# Changing an antibody Fv against a YafQ family toxin

The target is a type II toxin-antitoxin system YafQ family toxin from Levilactobacillus.

Target sequence: MTKIKIRQTRTFKRELKTLGKQHYPVSLIADCIQAIVTKDNAKKARIHDHALQGQWQGFREFHPARLQKHHGHYDGWIVIYQIDQSILTLTLVTTGSHDVLRIKKKSSF

Starting Fv, numbered sequentially along each chain: VH: EVQLVESGGGLVQPGGSLRLSCAASGFTLELPRIHWVRQAPGKGLEWVASILPFLDQTYYADSVKGRFTISADTSKNTAYLQMNSLRAEDTAVYYCARSKGAYPPTLGLLYWGQGTLVTVSS VL: DIQMTQSPSSLSASVGDRVTITCRASQSIGSYLAWYQQKPGKAPKLLIYSASSLQSGVPSRFSGSRSGTDFTLTISSLQPEDFATYYCQQYYLGYNGQWTFGQGTKVEIK

Computed backbone of the complex, before any changes:
């Protein structure tokens, strides 16, 4: 199969920089995406990779900190992403606390 | 099925330049950390540079800082080492290597290429 | 910069011997240390990561341990295929993101 391209929205890039300055272990996102694109079911289950419902239908989320030995105070940290099979692209949409689902609207992306 | 294949090594005069390529297959280049590690003939291993394209992070050994540039072209799934102002002490086999992952506890260098020889000699 | 002092530089041992190789870090690196095996003409092979975690496919006779800034690779019963040079390598990112290898230990059969 053709390799999936990885994109980051403008919002995601800004949020990633902010979380990095706050000492979040942002490199974990890369390991999580690697697990997703290689279909590593054990790691996908560990990070709770799942489809979203309702106003976020068509999007997915996972918890990067769950890939670590100790998730600590980062367990509420999520990443929202979308896969578009027609263009073989994975888009990292937004990241932060689960309040992202309540505050943001998918139409902004 | 992860593979790394180095190329671009050769003979060059002091002060010259070379660009090494590391063609990657079996993984998405931007997600793990990619490294150049060199080994002079009969000597030990020396780390040269690393890149994590996902976070736009690069790091260099002091011995090459200012002369070498690591980069990645994700559309070609290829990493590069541009080597300028080459010196005799840069003579080595240059390995491309990939860490297990991007997150610090997983940064052991699991996958290695075959190496490409750079000889800097008058 | 973090220096890794590896000892001994070489050793001779017989098949079946217990072999111990040490590395000392010049500064704290936590458990961010790997061990590699390299045979002549070949790329290095990862044996141990995170100081004590055995890489998949590596025989269980290899083990790693840490005490402060002192790190040890142990081969519990040396086999003929264990003839090689062994390197430790720190991968702590907390100072300047620079990595360093120890100078290596050549293991020869007596």
């Amino acid at each position: 199969m053709t390799k999936i391209k990885i994109r980051q929205t403008r919002t995601f890039k800004r949020e990633l920089k902010t979380l990095g300055k706050q000492h979040y272990p942002v490199s974990l996102i890369a390991d999580c995406i690697q697990a997703i694109v290689t279909k590593d079911n054990a790691k996908k289950a560990r990070i709770h990779d799942h489809a979203l419902q309702g106003q976020w239908q068509g999007f997915r989320e996972f918890h990067p900190a769950r890939l670590q030995k100790h998730h600590g105070h980062y367990d509420g940290w999520i990443v929202i992403y979308q896969i578009d099979q027609s263009i073989l692209t994975l888009t990292l949409v937004t990241t932060g606390s689960h309040d992202v689902l309540r505050i943001k609207k998918k139409s902004s992306f | 099925e992860v593979q790394l294949v180095e190329s671009g090594g050769g003979l060059v005069q002091p002060g010259g330049s070379l660009r090494l390529s590391c063609a990657a297959s079996g993984f998405t280049l931007e997600l793990p950390r990619i490294h150049w590690v060199r080994q002079a003939p009969g000597k030990g291993l020396e780390w040269v540079a690393s890149i994590l394209p996902f976070l736009d992070q690069t790091y260099y050994a002091d011995s090459v800082k200012g002369r070498f540039t690591i980069s990645a072209d994700t559309s070609k799934n290829t990493a590069y080492l541009q080597m300028n102002s080459l010196r005799a002490e840069d003579t080595a086999v240059y390995y491309c290597a990939r860490s297990k992952g991007a997150y610090p506890p997983t940064l052991g260098l699991l996958y290695w290429g075959q190496g490409t020889l750079v000889t800097v000699s008058s | 910069d973090i220096q890794m002092t590896q000892s001994p530089s070489s050793l001779s041992a017989s098949v079946g011997d217990r072999v111990t190789i040490t590395c000392r870090a010049s500064q704290s690196i936590g458990s961010y240390l790997a061990w590699y095996q390299q045979k002549p003409g070949k790329a290095p092979k990862l044996l141990i990561y995170s100081a004590s975690s055995l890489q998949s496919g590596v025989p269980s006779r290899f083990s790693g341990s840490r005490s402060g800034t002192d790190f040890t690779l142990t081969i519990s019963s040396l086999q003929p295929e264990d003839f090689a040079t062994y390197y430790c390598q720190q991968y702590y990112l907390g100072y300047n993101g620079q990595w360093t290898f120890g100078q290596g230990t050549k293991v020869e059969i007596k």

Every structure and every verdict on binding here comes from computation, not measurement.

## The VH loops and the surface around target Ala30

Candidate 1: What happens when the starting design takes VH T28A, L31I, G101S and P104L?

Prediction: The set is strongly damaging, and the starting design remains the incumbent, the best so far. VH Leu31 ordinarily rests against target Ala30, Ile33 and Gln34, while the other three residues only graze the target. Isoleucine branches closer to the backbone and may fit that helix less well, but the candidate has no reliable pose in which to check this.

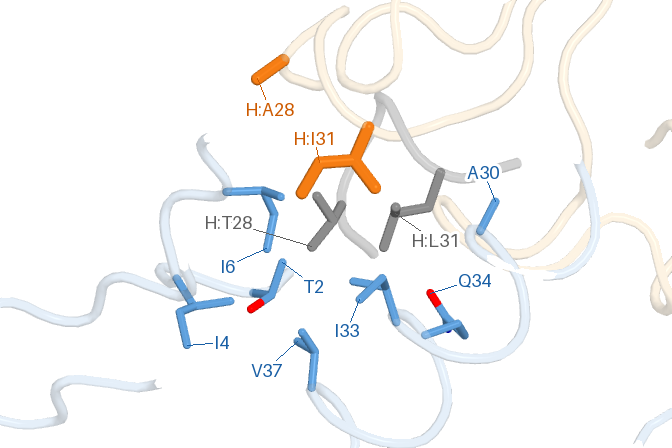
VH L31I and T28A near target Ile6, Ala30, Ile33 and Gln34, with old side chains gray, new ones orange and target residues blue. Throughout, dashed lines are the polar contacts of just the one model drawn; the text goes by what most predictions agree on, which may be fewer bonds.

Candidate 2: How do VH T28Q, E30I, L55F and A102Y fare?

Prediction: They are expected to impair binding severely, leaving no dependable pose. In the incumbent, VH Glu30 lies against target Ile6, VH Leu55 meets target Leu16, Val26 and Ser27, and the VH Ala102 backbone hydrogen-bonds to target Asp31. Two new aromatic rings could crowd sites occupied by smaller groups.

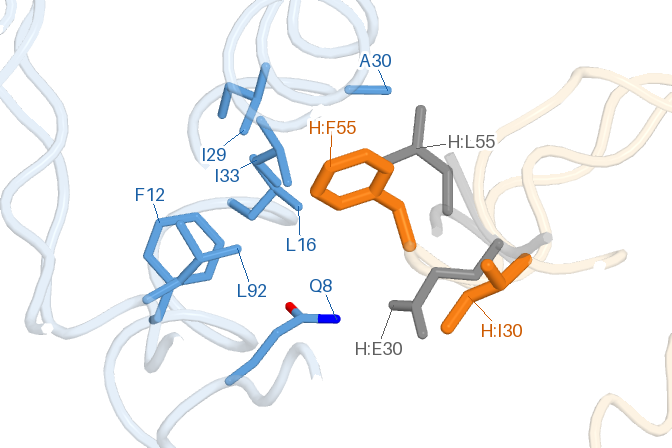
VH L55F and E30I, with target Gln8, Phe12, Leu16 and Ile29.

Candidate 3: What about VH F27W, L31M, G101A and Y103W?

Prediction: This combination is highly damaging, and its placement on the target is uncertain. VH Tyr103 normally contacts target Leu28 and Gln68, hydrogen-bonding to the latter and, through its backbone, to target Asp31. Tryptophan is larger and lacks the hydroxyl, while methionine alters the packing shape at VH 31. Either might contribute.

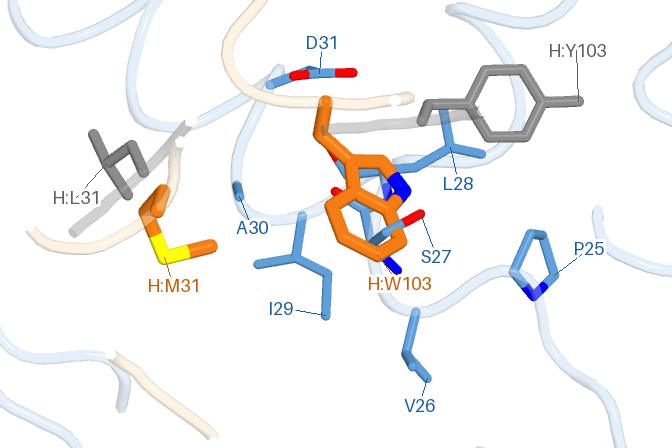
VH Y103W and L31M overlaid on the earlier pose, beside target Pro25 through Asp31.

Candidate 4: What follows from VH G26Q, G101V and Y103F?

Prediction: Modelled binding is greatly impaired, and no trustworthy pose emerges. Phenylalanine keeps the ring of VH Tyr103 without its hydroxyl. Valine adds bulk and restricts the backbone where VH Gly101 skims target Asp31, so the cause could equally be loop shape. VH Gly26 has no consistent contact to lose.

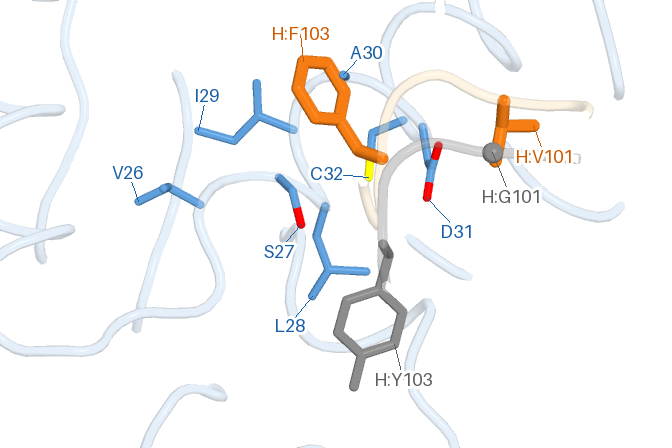
VH Y103F and G101V superimposed on the earlier pose, near target Ser27, Leu28 and Asp31.

Candidate 5: How does the design respond to VH P32F and L55D with VL Y95S?

Prediction: The changes are severely damaging. Of the three original residues, only VH Leu55 holds a steady contact. Aspartate would put a charge beside nonpolar target Leu16 and Val26, a plausible penalty, although there is no reliable pose to confirm it.

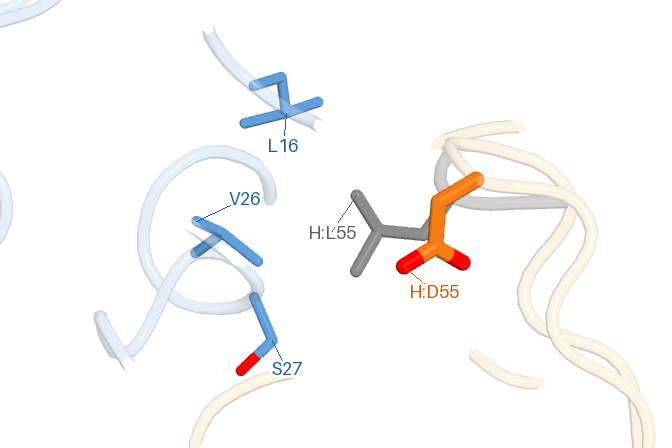
VH L55D beside target Leu16, Val26 and Ser27.

## CDR-H3 at target Asp31 and CDR-H1 at the target's N-terminus

Candidate 6: What is the effect of VH Y103S, P104R and G108Y?

Prediction: The trio is advantageous, and this candidate becomes the incumbent. VH Ser103 gives up tyrosine's contacts with target Gln68 but keeps the packing against target Leu28 and the backbone bond to target Asp31. Its short hydroxyl side chain adds a second bond to that carboxylate.

VH Arg104 and Tyr108 make no lasting contact. Elsewhere, VH Asn77 now meets target Lys3, and the VH Lys100 backbone bonds to target Gln34. The gain may therefore reflect a wider adjustment of the interface.

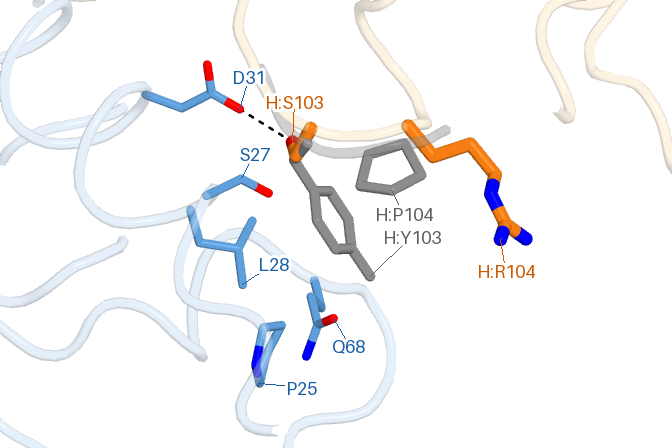
VH Y103S and P104R, with target Ser27, Leu28, Asp31 and Gln68.

Candidate 7: What comes of VH T28K and P32A, together with the reversion S103Y?

Prediction: They are expected to improve binding, and all three carry forward. Where VH Thr28 rests only on target Ile6, lysine reaches target Thr2, Ile6 and Val37. It also hydrogen-bonds to the target Ile4 backbone, and its own backbone bonds to target Gln34. A long hydrocarbon stem tipped with a donor seems well suited to this mix of nonpolar groups and exposed backbone.

VH Ala32 brushes target Gln34 as proline did. VH Tyr103 trades serine's bonds to target Asp31 for contact with target Gln68 and a bond to the target Leu67 backbone. The VH Ala102 backbone gains a bond to target Ser27, while the recent VH Asn77 and Lys100 contacts disappear.

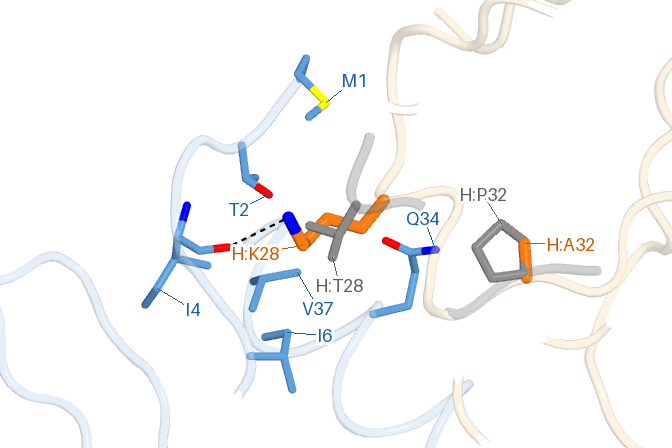
VH T28K and P32A among target Thr2, Ile4, Ile6, Gln34 and Val37.

Candidate 8: Where do VH K28T, T106Q and Y108P, plus VL S31N, lead?

Prediction: They are strongly damaging, with no credible pose. Removing VH Lys28 takes away a well-connected side chain, whereas the other sites touch the target little or not at all. Yet earlier incumbents carry threonine here, so other effects, such as proline constraining CDR-H3, may share the blame.

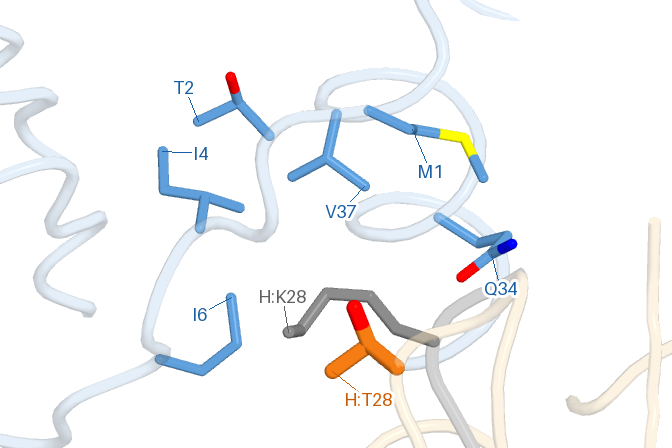
VH K28T near target Thr2, Ile4, Ile6 and Val37.

Candidate 9: What do VH Y103H, P105T and T106L do alongside VL G94T?

Prediction: Computed binding improves, making this the new incumbent. VH His103 retains packing against target Leu28 and Gln68. It loses the bond to target Leu67 but hydrogen-bonds to target Ser27 and Gln68, and through its backbone to target Asp31. A compact ring that can both donate and accept hydrogen bonds appears to suit this partly polar site.

Meanwhile, VH Ala102 lets go of target Ser27. VH Leu106 only grazes target Asp31, as threonine did, and VH Thr105 and VL Thr94 have no steady contacts, though indirect contributions remain possible.

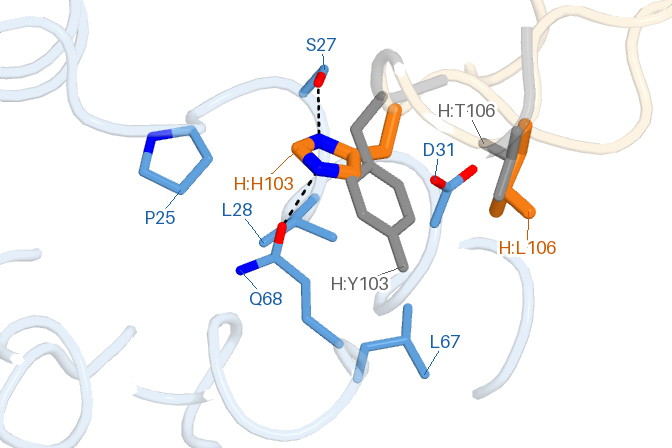
VH Y103H and T106L, with target Ser27, Leu28, Asp31, Leu67 and Gln68.

Candidate 10: How do VH G26R, K28D, R104G and L106I compare with the incumbent?

Prediction: They are highly damaging. VH Lys28 bonds to the backbone of target Thr2 and Ile4, but aspartate merely skims that region, probably because it is short and cannot donate those bonds. VH Arg26 finds no steady partner, and VH 104 and 106 remain marginal. VH His103 also loses target Gln68. New contacts from VH Leu52 to target Ser27 and from VH Phe54 to target Gln8 evidently do not compensate.

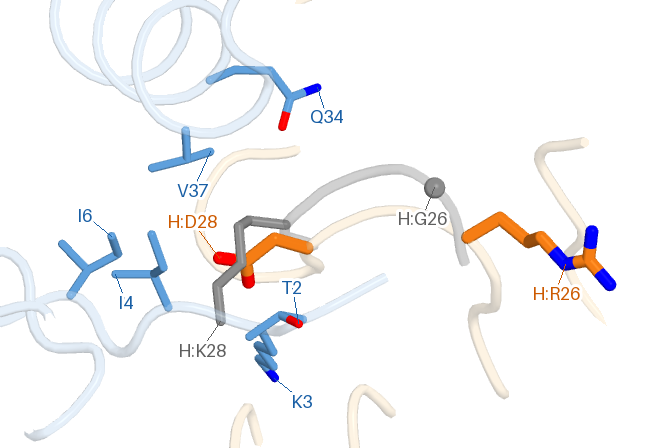
VH K28D and G26R beside target Thr2, Lys3, Ile4 and Ile6.

## The target's helical face and its edges

Candidate 11: What results from VH E30T, L31Q, F54I and G101P?

Prediction: Binding is expected to be severely impaired, and the pose is unresolved. In the incumbent, VH Phe54 nestles among target Leu16, Ile29, Ala30 and Leu92. Isoleucine may underfill this hydrophobic patch, while glutamine makes the nearby VH 31 contact polar and proline could distort CDR-H3.

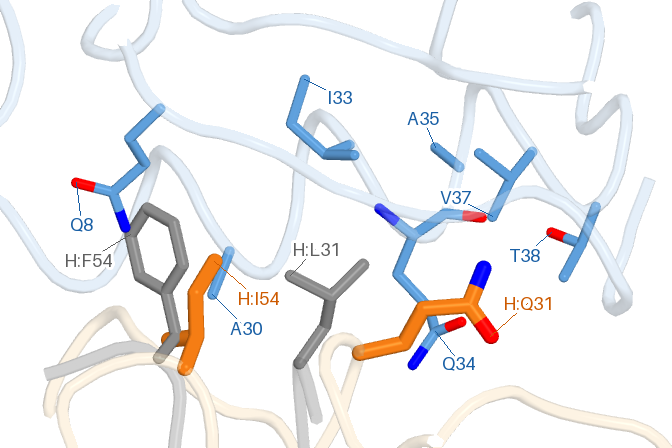
VH F54I and L31Q placed on the earlier pose, with target Gln8, Ala30, Ile33 and Gln34.

Candidate 12: What if the incumbent receives VH K28P, L55N and A102L?

Prediction: The result is strongly damaging and yields no reliable pose. Three contact sites change at once. Proline has neither the amine nor the backbone NH of VH Lys28, asparagine offers a polar group to target Leu16 and Val26, and leucine adds bulk beside target Asp31. Their individual costs cannot be separated.

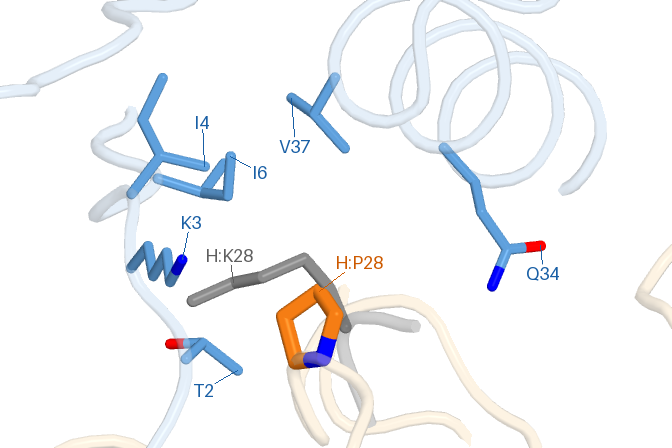
VH K28P near target Thr2, Ile4 and Gln34.

Candidate 13: How does binding respond to VH F27H, L55V and A102H?

Prediction: It is greatly impaired in the model. VH His102 keeps the backbone bond to target Asp31 and adds packing against target Ser27, Ala30 and Asp31. However, the shorter VH Val55 retains only target Val26, and VH His27 loses phenylalanine's light contacts.

VH Phe54 gains a backbone bond to target Gln8 but parts from target Leu16. Bonds from VH Lys28 to target Gln34 and from VH His103 to target Ser27 also vanish. Losses across the interface seem to outweigh the local gains.

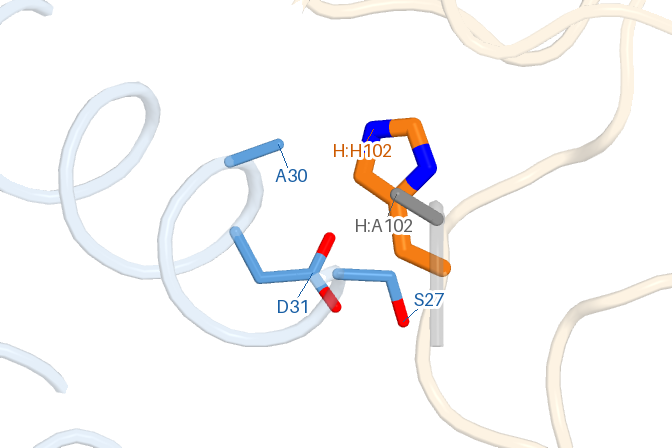
VH A102H against target Ser27, Ala30 and Asp31.

Candidate 14: What is the verdict on VH K28N, L31A, R98E and G101A?

Prediction: Together they are severely damaging. Asparagine probably lacks lysine's reach toward target Thr2 and Ile4, and alanine at VH 31 would cover less of the target helix. VH R98E also reverses a charge near target Gln34. Without a dependable pose, these remain possible explanations.

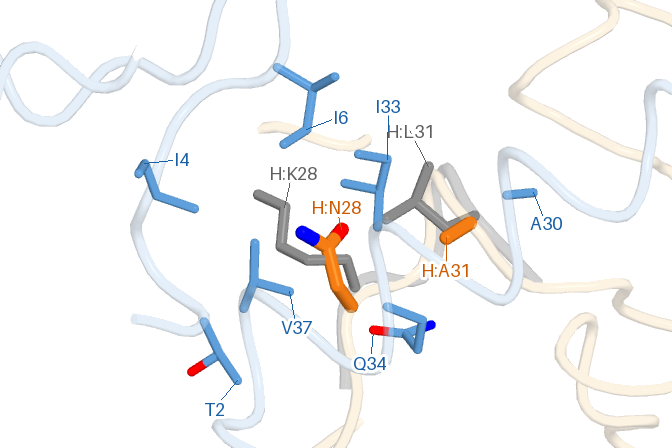
VH K28N and L31A overlaid on the earlier pose, near target Thr2, Ile4, Ile33 and Gln34.

Candidate 15: How do VH E30T, A32M and A102R turn out?

Prediction: They are expected to impair binding heavily, with no clear docking arrangement. VH Glu30 and Ala32 only brush target Ile6 and Gln34, respectively. Arginine might seem a natural partner for target Asp31, but VH Ala102 bonds to it through the backbone, and larger side chains could disturb that close approach.

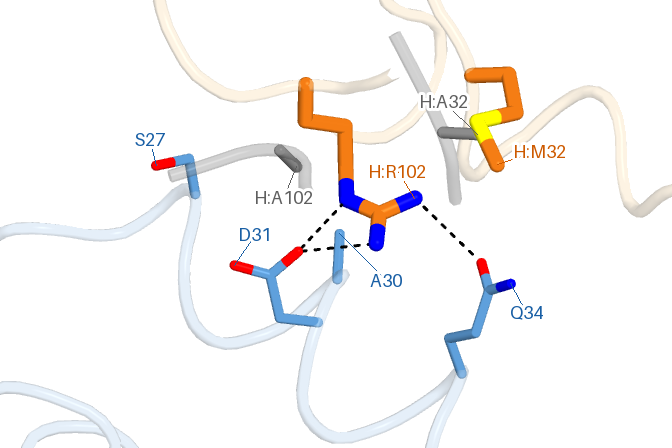
VH A102R and A32M, with target Ser27, Ala30, Asp31 and Gln34.

Candidate 16: What happens with VH F27L, L55K and H103Y?

Prediction: The set is highly damaging, and the Fv shifts on the target. VH Leu27 and Lys55 hold no steady contacts, and VH Tyr103 only grazes target Gly58, with histidine's bonds gone. Since earlier incumbents accommodate that tyrosine, a charge facing target Leu16 and Val26 is a likelier cause, though it is not tested alone.

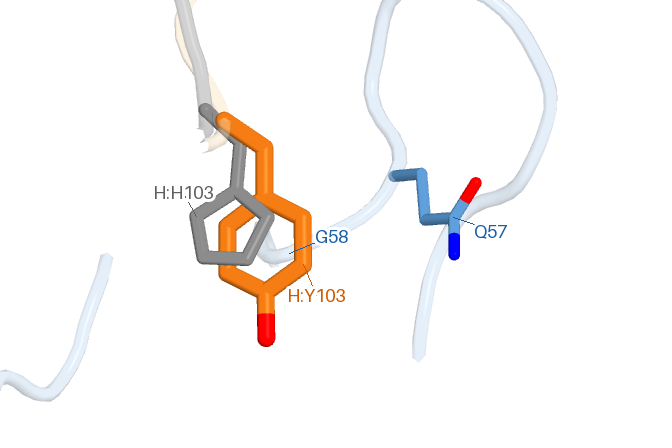
VH H103Y near target Gln57 and Gly58, with the old binder superimposed on the new pose.

## The whole interface

Candidate 9 is the best design overall and is predicted to bind far better than the start. It carries VH T28K, P32A, Y103H, P104R, P105T, T106L and G108Y, plus VL G94T.

Final sequence: VH: EVQLVESGGGLVQPGGSLRLSCAASGFKLELARIHWVRQAPGKGLEWVASILPFLDQTYYADSVKGRFTISADTSKNTAYLQMNSLRAEDTAVYYCARSKGAHRTLLYLLYWGQGTLVTVSS VL: DIQMTQSPSSLSASVGDRVTITCRASQSIGSYLAWYQQKPGKAPKLLIYSASSLQSGVPSRFSGSRSGTDFTLTISSLQPEDFATYYCQQYYLTYNGQWTFGQGTKVEIK

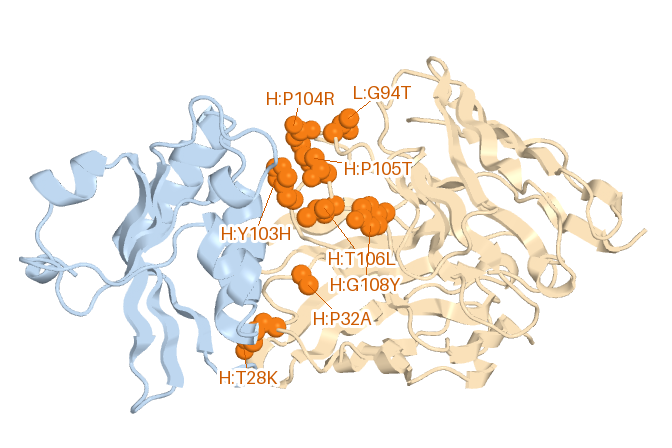
The whole final complex, with the target pale blue, the binder pale orange and side chains that differ from the start as orange spheres.

The predictions favor a hydrophobic center supplied by VH: Leu31 against target Ala30, Ile33 and Gln34; Phe54 among target Leu16, Ile29, Ala30 and Leu92; and Leu55 over target Leu16, Val26 and Ser27. Around it, they favor a long hydrogen-bond donor, lysine, at VH 28 and a small residue at VH 102 whose backbone can reach target Asp31. VH 103 accepts serine, tyrosine or histidine in different settings, each packing against target Leu28 and offering a hydrogen bond, with histidine in the best design.

They disfavor combinations that shorten, enlarge or polarize the central hydrophobic residues, remove VH Lys28, replace VH Gly101 or enlarge VH Ala102. Every candidate carries several changes, so each of these preferences is an inference from combinations.